# Side-chain swaps in a nanobody designed against a PadR family regulator

The target was a PadR family transcriptional regulator from a Cytophagales bacterium.

Target sequence: MSRRYQIGEFEEIIMLTVGILNTEAYGVAIKKEIEERLGRHVSMGALHTGLYRLEERGFLTSRLGEASNKRGGKPKRFFSVTAKGQEELKQVMDHRTALWRSIPNGVFQVIPTDL

Starting nanobody (numbered sequentially, not by an antibody scheme): QVQLVESGGGLVQAGGSLRLSCAASGFTSGMIIAHWYRQAPGKEREWVAAIIIGNGDTHYADSVKGRFTISRDNAKNTVYLQMNSLKPEDTAVYYCNVEEAPEDEDEVDYWGQGTQVTVSA

Co-folded model of the target and the binder:
Amino acid sequence: MSRRYQIGEFEEIIMLTVGILNTEAYGVAIKKEIEERLGRHVSMGALHTGLYRLEERGFLTSRLGEASNKRGGKPKRFFSVTAKGQEELKQVMDHRTALWRSIPNGVFQVIPTDL
Amino acid sequence: QVQLVESGGGLVQAGGSLRLSCAASGFTSGMIIAHWYRQAPGKEREWVAAIIIGNGDTHYADSVKGRFTISRDNAKNTVYLQMNSLKPEDTAVYYCNVEEAPEDEDEVDYWGQGTQVTVSA
């Protein structure tokens, strides 16, 4: 049996974005980063569902950070990609890269470089 | 309908202890983060403590750190605040606040009615 992927495309994007934000990966920042980098709309509801599922499955973990006066002193919840999440993400990226690199030169004429 | 019912408040002498409970019901997706807040007469509501339900991570306001402990009993859907070494400054109405999902700017959360804690000198 070939290994099936345990994460979908949106979950992959969330995990990459959490990694990009490093220690500053809280929900609003994650949403803003995805929208700015990829030019796509992300609702907070969809993001929340993705974050919850990724943490439940052990691909993310979270911690409470410093409280803020803006939220009545309520602390922000920061996310990190676990070792399990990093391994899964690397496998997904490696498989896609292998497929991309297998495209014969010249088949995609609008792409200026080989991958 | 979501309901949060606080209990365990009362009158206690300085240096004493109380344990507050917040019994939760009516959630469809379950509690994600639980908080305790307090409000003394004439003051703004103040955040006290929080717990992430799923992993047990906790955070406390500096004014209560080392004296208060937040905890959860998942089987009873109940959140607790153990308050030790109480001071007159801890006198307030204590409120349970529960988030059903993480919200960073626009909080979708629920509040209990509060329970009075009075600490006499």

Every structure and binding effect described here was computed, and none was measured.

## The helical face and its neighboring strand

Grafting A101Y onto the starting design improved its predicted grip on the target. The CDR3 alanine had no stable partner, whereas the tyrosine lay against the target's H48, taking over from binder P102. Binder N97 also gained a hydrogen bond to target K74, and binder E99 a salt bridge to target R71. An aromatic ring probably covered the histidine better, and this variant became the current lead.

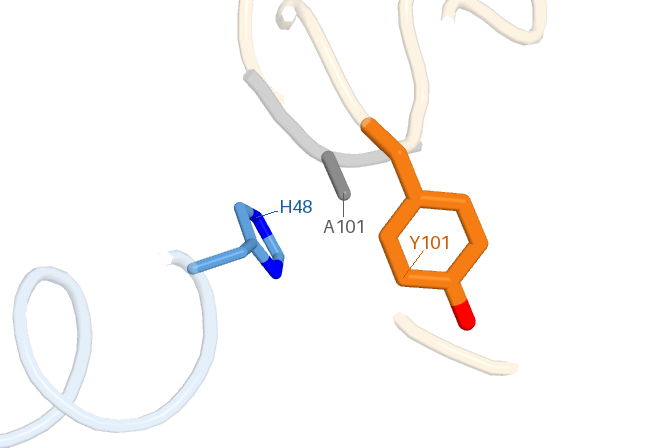
A101Y beside target H48, with the old side chain in gray, the new one in orange and target residues in blue. In every panel, a dashed line is a polar contact in that particular model; a bond that most other predictions lack is treated as absent in the text.

Let's talk about I52L, in CDR2. It made little difference to predicted binding. Both side chains rested on target S62, R63, L64 and R77, so a similarly sized hydrophobe apparently served as well. The lead kept I52.

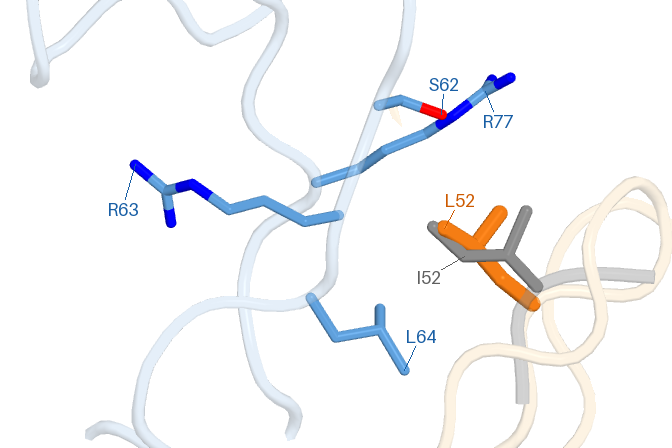
I52L with target S62, R63, L64 and R77.

Predicted affinity following A50I and D104F fell sharply relative to the current lead. The binder adopted a different pose: CDR2 position 50 left target P75 for H48 and Y52, while F104 in CDR3 found no lasting partner. Extra bulk at 50 may not have fitted the original arrangement, but neither swap was tested alone.

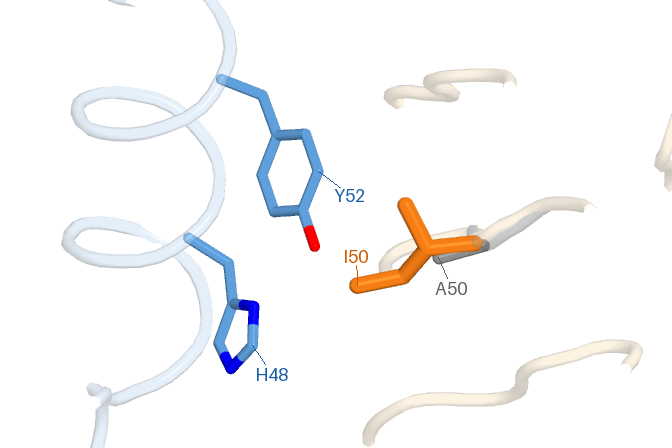
A50I with target H48 and Y52, the old binder overlaid on the new pose.

Adding D104Y to the current lead tightened its modelled hold. The aspartate had only grazed target R71, while the tyrosine settled against target M44, whose flexible, greasy side chain suits an aromatic ring. Next door, binder E103 gained a hydrogen bond to target H48, contact with L51 and a salt bridge to R77. The benefit probably came from both positions, and Y104 was carried forward.

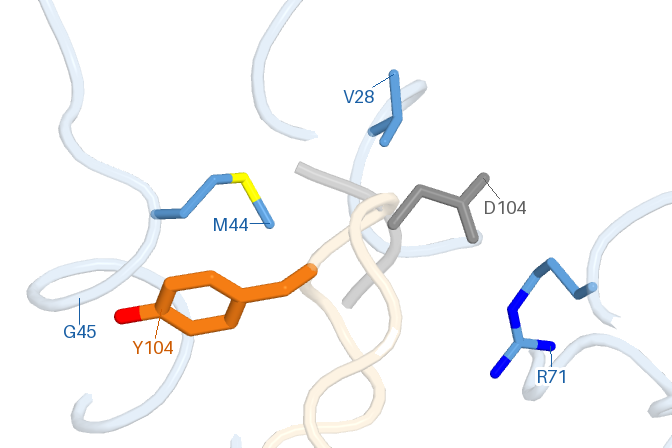
D104Y with target V28, M44, G45 and R71.

Consider E103P with E105S, both in CDR3. Together they badly hurt predicted binding. E103 had touched target G27 and L51 and bonded to H48 and R77, but proline merely brushed T49. Serine at 105 gave up the glutamate's contact with target V28. Losing the polar anchor at 103 was a plausible cause, though the pair left the blame unresolved.

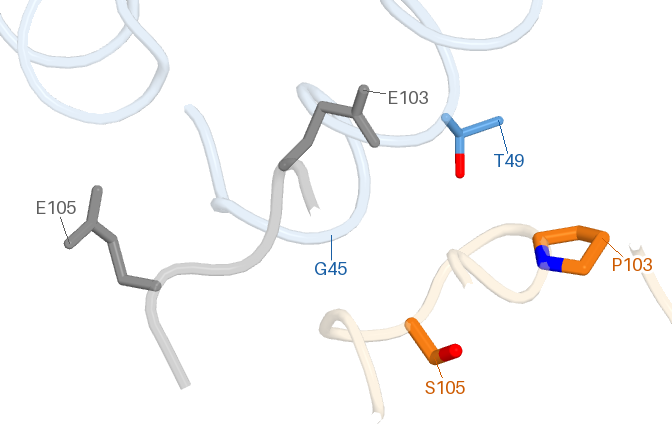
E103P and E105S with target G45 and T49, the old binder overlaid on the new pose.

## K74 and the S62–L64 strand

With D109N in CDR3, computed affinity dropped below that of the current lead. The aspartate had formed a salt bridge with K74 in a target loop, which the neutral asparagine hardly reached. Binder E99 paired with the lysine instead, and framework Y37 lost contact with target G72. Since the swap roughly preserved size, the charge probably mattered.

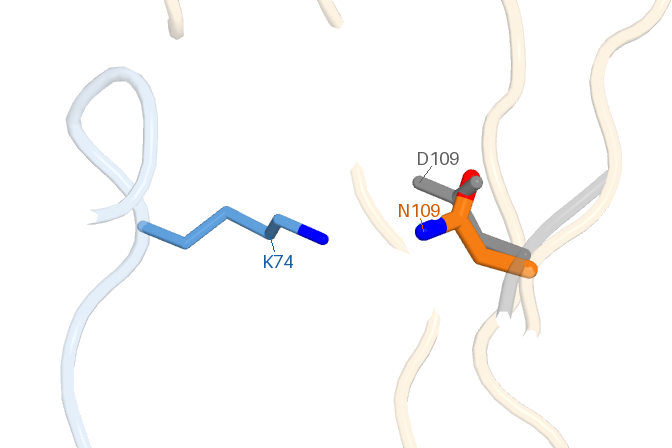
D109N beside target K74.

Putting I52V into the current lead greatly loosened its predicted grip. Isoleucine had lain along target S62, R63 and L64, whereas valine touched L64 and R77 but missed the first two. Given that leucine was tolerated, this site seemed to need a hydrophobe long enough to span the strand.

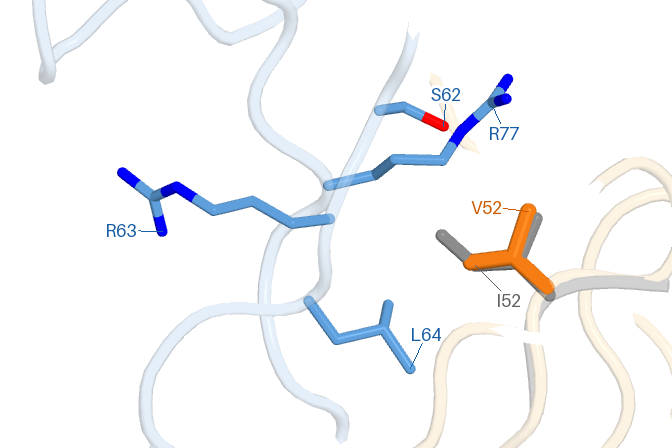
I52V with target S62, R63, L64 and R77.

Now for D57P, also in CDR2. It did heavy damage to predicted binding. D57 had leaned on target R63 and hydrogen-bonded to the backbone of L64, while proline only skimmed the strand. Binder N55 also lost its bond to the backbone of target S62, suggesting that proline's rigid ring disturbed the surrounding turn.

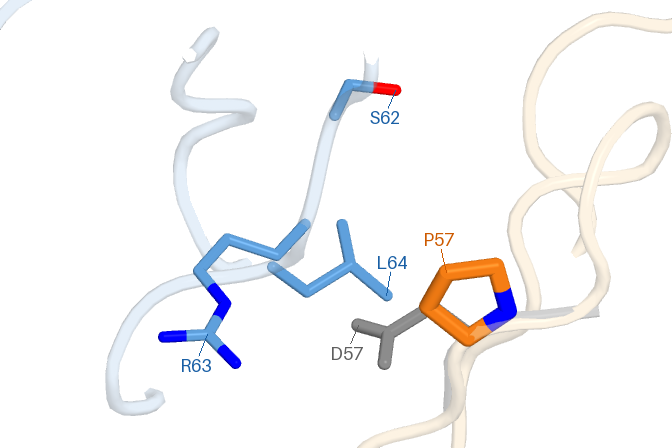
D57P with target S62, R63 and L64.

Modelled affinity rose over the current lead's after G54L and H59S, both in CDR2. Glycine had offered no persistent contact, but leucine rested against target E55, presumably along its hydrocarbon stem. Serine retained the histidine's contact with target L64. Binder I32 additionally reached target H48, and binder N55 gained a hydrogen bond to S62. Neither swap could be credited individually, and both entered the lead.

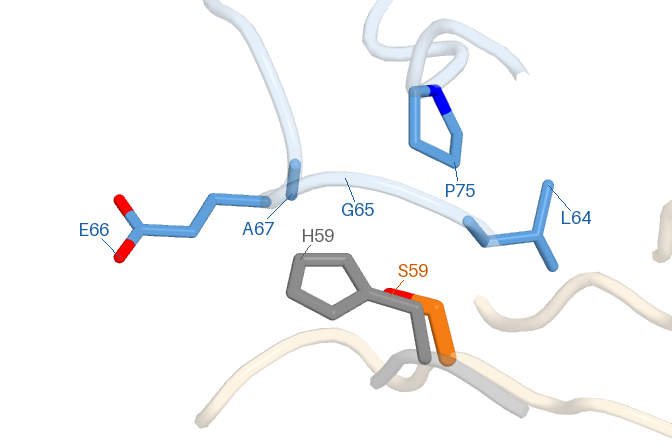
H59S with target L64, G65, E66, A67 and P75.

## Around H48, Y52 and R71

Grafting L54P and E103G onto the current lead weakened its predicted hold. Proline abandoned target E55 and scarcely met Y52. Glycine made a backbone-to-backbone hydrogen bond with target V28, but surrendered the glutamate's contacts with G27, M44, H48, L51 and R77. Either loss could have contributed, as both swaps removed a side chain that had engaged the target.

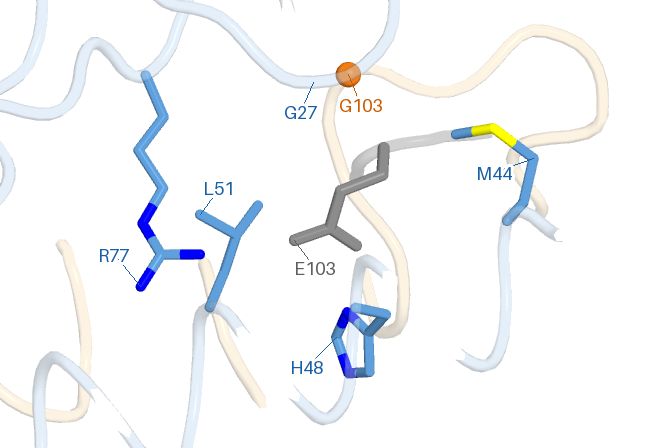
E103G with target G27, M44, H48, L51 and R77.

Take I32D in CDR1, paired with E105T. The combination hurt predicted binding. I32 had nestled against target H48 and Y52, while aspartate instead formed a salt bridge with R77. T105 lost touch with target V28, and the pose shifted. A small charged group was probably a poor partner for those two rings, although its effect was not isolated.

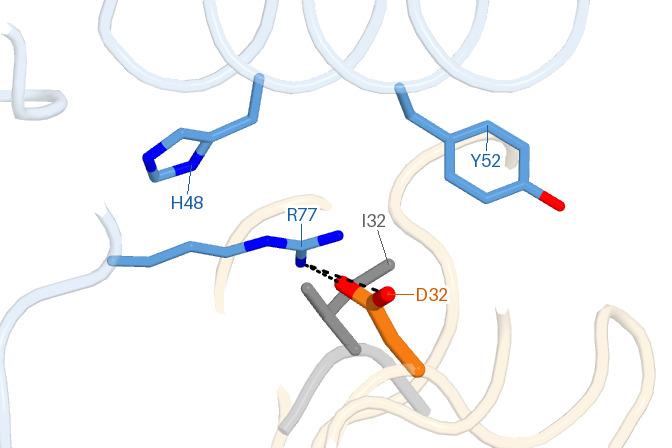
I32D with target H48, Y52 and R77.

Expected affinity after D106T stayed about level with the current lead's. This CDR3 swap removed a salt bridge to target R71 and left threonine without a regular partner. Binder E99 also paired with R71, which may have made the bridge dispensable. The swap was not adopted.

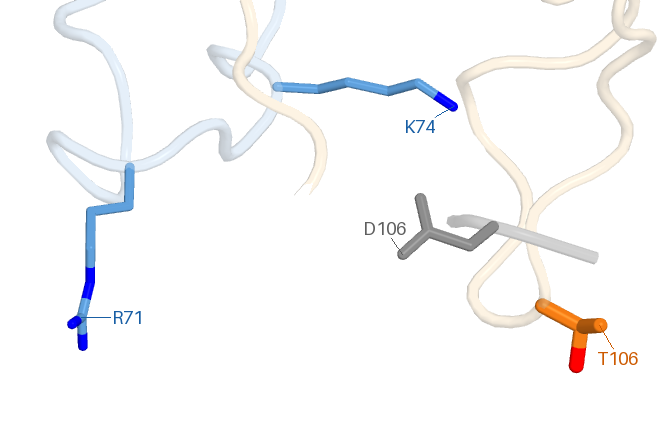
D106T with target R71 and K74.

Introducing S29D and D57S into the current lead left its predicted grip essentially unchanged. CDR1 position 29 went from a faint contact with target H48 to no steady one. S57 only glanced off the strand, losing the aspartate's bond to the target L64 backbone. Unless S29D compensated, that bond was expendable, which pointed to backbone disturbance as proline's problem there. The lead stayed as it was.

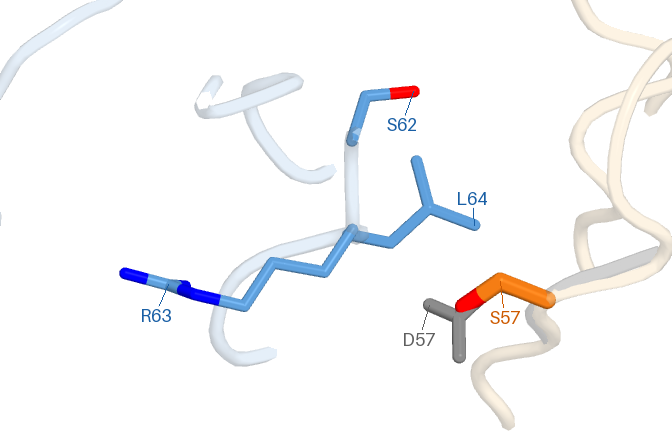
D57S with target S62, R63 and L64.

Let's look at G30R, in CDR1. It reduced predicted binding. Neither residue held a contact with the target, so the local contacts did not explain the result. Farther away, binder I33 lost target L64, and binder Y37 lost both K74 and its bond to the G72 backbone. Replacing glycine may have changed how the loop sat.

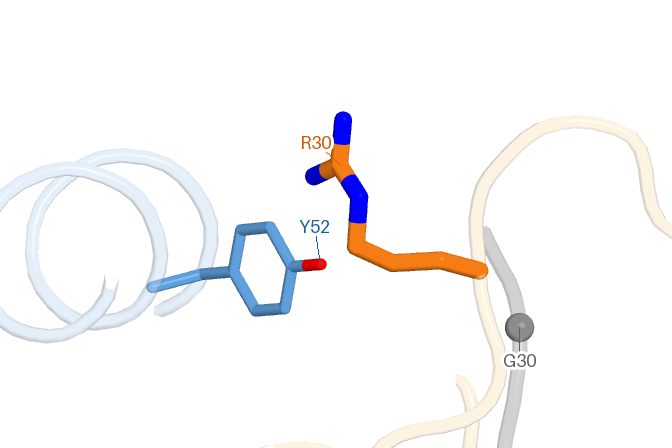
G30R near target Y52.

## The strand edge and the glycine-rich target loop

Predicted affinity following S59Y and N97Y ended up far below the current lead's. Y59 kept target L64, added a bond to its backbone and reached N69. In CDR3, however, Y97 lost the asparagine's hydrogen bond to target K74, while binder H35 lost that lysine and Y37 its bond to G72. Two large rings may have crowded the target loop, despite the new contacts.

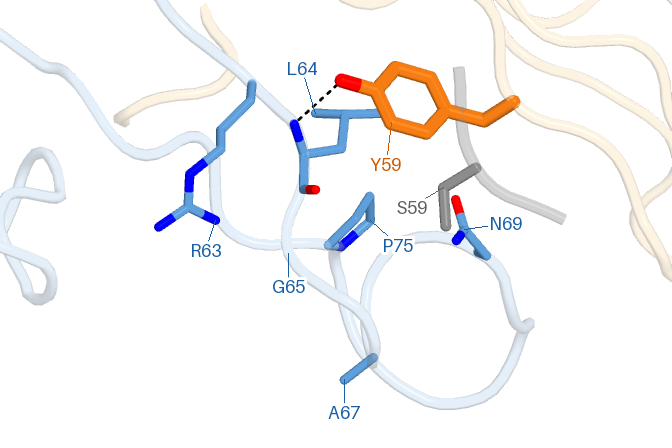
S59Y with target R63, L64, G65, A67, N69 and P75.

Placing S59V on the current lead slackened its modelled grip. Valine kept target L64 and added P75, but binder I32, I33 and Y37 lost target H48, L64 and K74, respectively. The branched side chain may have nudged the binder away from a better overall fit.

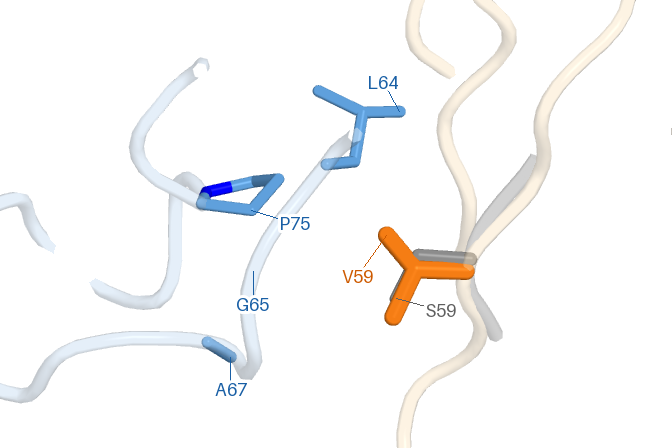
S59V with target L64, G65, A67 and P75.

Next came D57L with N97E. They lowered predicted binding. Leucine stayed against target R63 without bonding to the L64 backbone, and binder N55 lost a hydrogen bond to target S62. E97 turned a hydrogen bond with target K74 into a salt bridge, and binder E99 paired with K74 too. With binder D109 already there, more negative charge may have been excessive, though leucine could equally have been responsible.

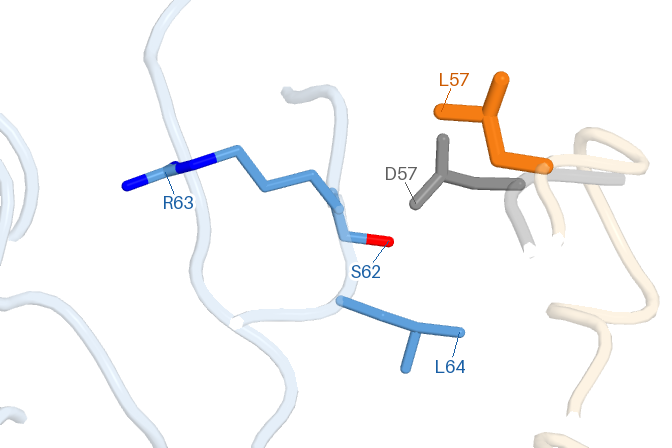
D57L with target S62, R63 and L64.

Against the current lead, computed affinity declined with I32R and P102N. Arginine retained target Y52 but lost H48. In CDR3, P102 had been in marginal contact with target R77, whereas N102 hydrogen-bonded to H48 through its backbone. Binder I33 and Y37 again lost contacts. A charge at 32 or the loss of proline's stiffness could each have accounted for the decline.

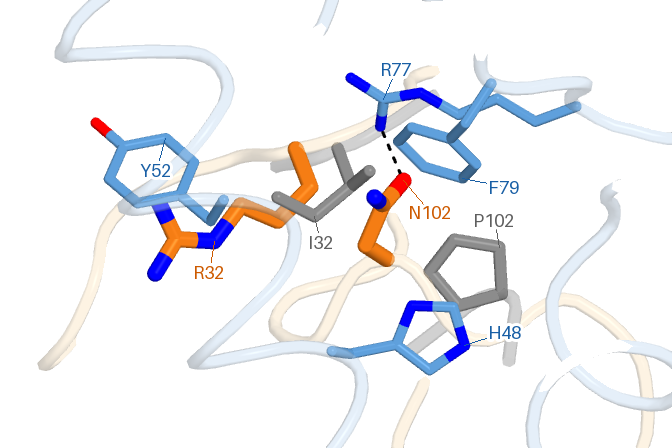
I32R and P102N with target H48, Y52, R77 and F79.

Grafting V108P onto the current lead barely altered its predicted grip. Neither residue at this CDR3 position engaged the target consistently, and the loop apparently accommodated proline. The lead kept V108.

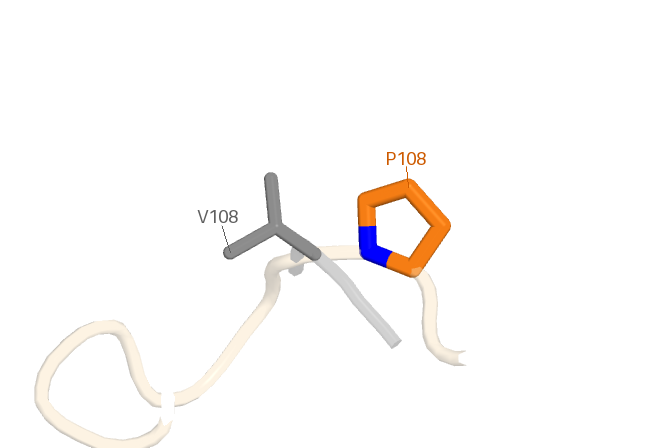
V108P, with no target residue close enough to be drawn.

## What this target wants from a binder

The best design carried G54L, H59S, A101Y and D104Y. It was predicted to bind far better than the starting nanobody, with a confidently modelled interface.

Final sequence: QVQLVESGGGLVQAGGSLRLSCAASGFTSGMIIAHWYRQAPGKEREWVAAIIILNGDTSYADSVKGRFTISRDNAKNTVYLQMNSLKPEDTAVYYCNVEEYPEYEDEVDYWGQGTQVTVSA

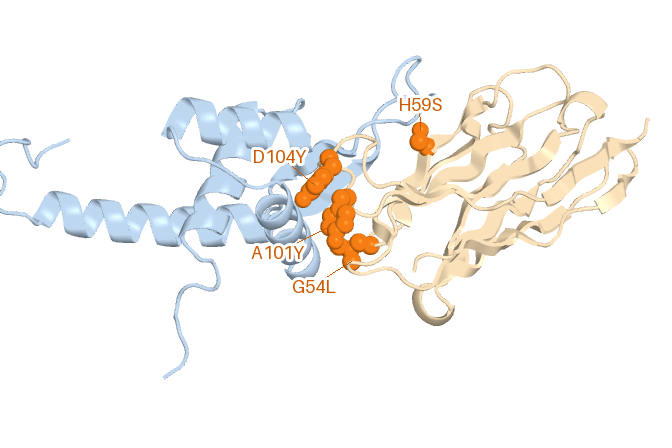
The final complex, with the target in pale blue, the binder in pale orange and the side chains changed from the start as orange spheres.

On the helical face, the predictions favored tyrosines at binder positions 101 and 104, covering target H48 and M44. Between them, binder E103 bonded to target H48 and R77, while binder I32 supplied a hydrophobic partner for H48 and Y52. Variants replacing E103 or I32 all fared worse, though each included a second swap.

Along the target's S62–L64 strand, the predictions favored isoleucine or leucine at binder position 52, with N55 supplying hydrogen bonds. Position 57 accepted aspartate or, in one paired variant, serine. Leucine at 54, against target E55, and serine at 59 helped as a pair, and serine outperformed valine there.

At target K74, the preferred arrangement had a negative charge at binder position 109, a hydrogen bond from N97, and H35, Y37 and W47 cradling the loop. Many weaker variants lost Y37 contacts while binder E99 gained a salt bridge to K74, so a new ion pair was no guarantee of progress. Binder positions 106 and 108 tolerated the swaps tried.

The predictions argued against shortening I52, putting proline at 57, neutralizing D109 or replacing G30 with arginine. With less certainty, they also disfavored bulk at 50 and 97 and charge at 32. Overall, they favored covering unused target surface while preserving the contacts already in place.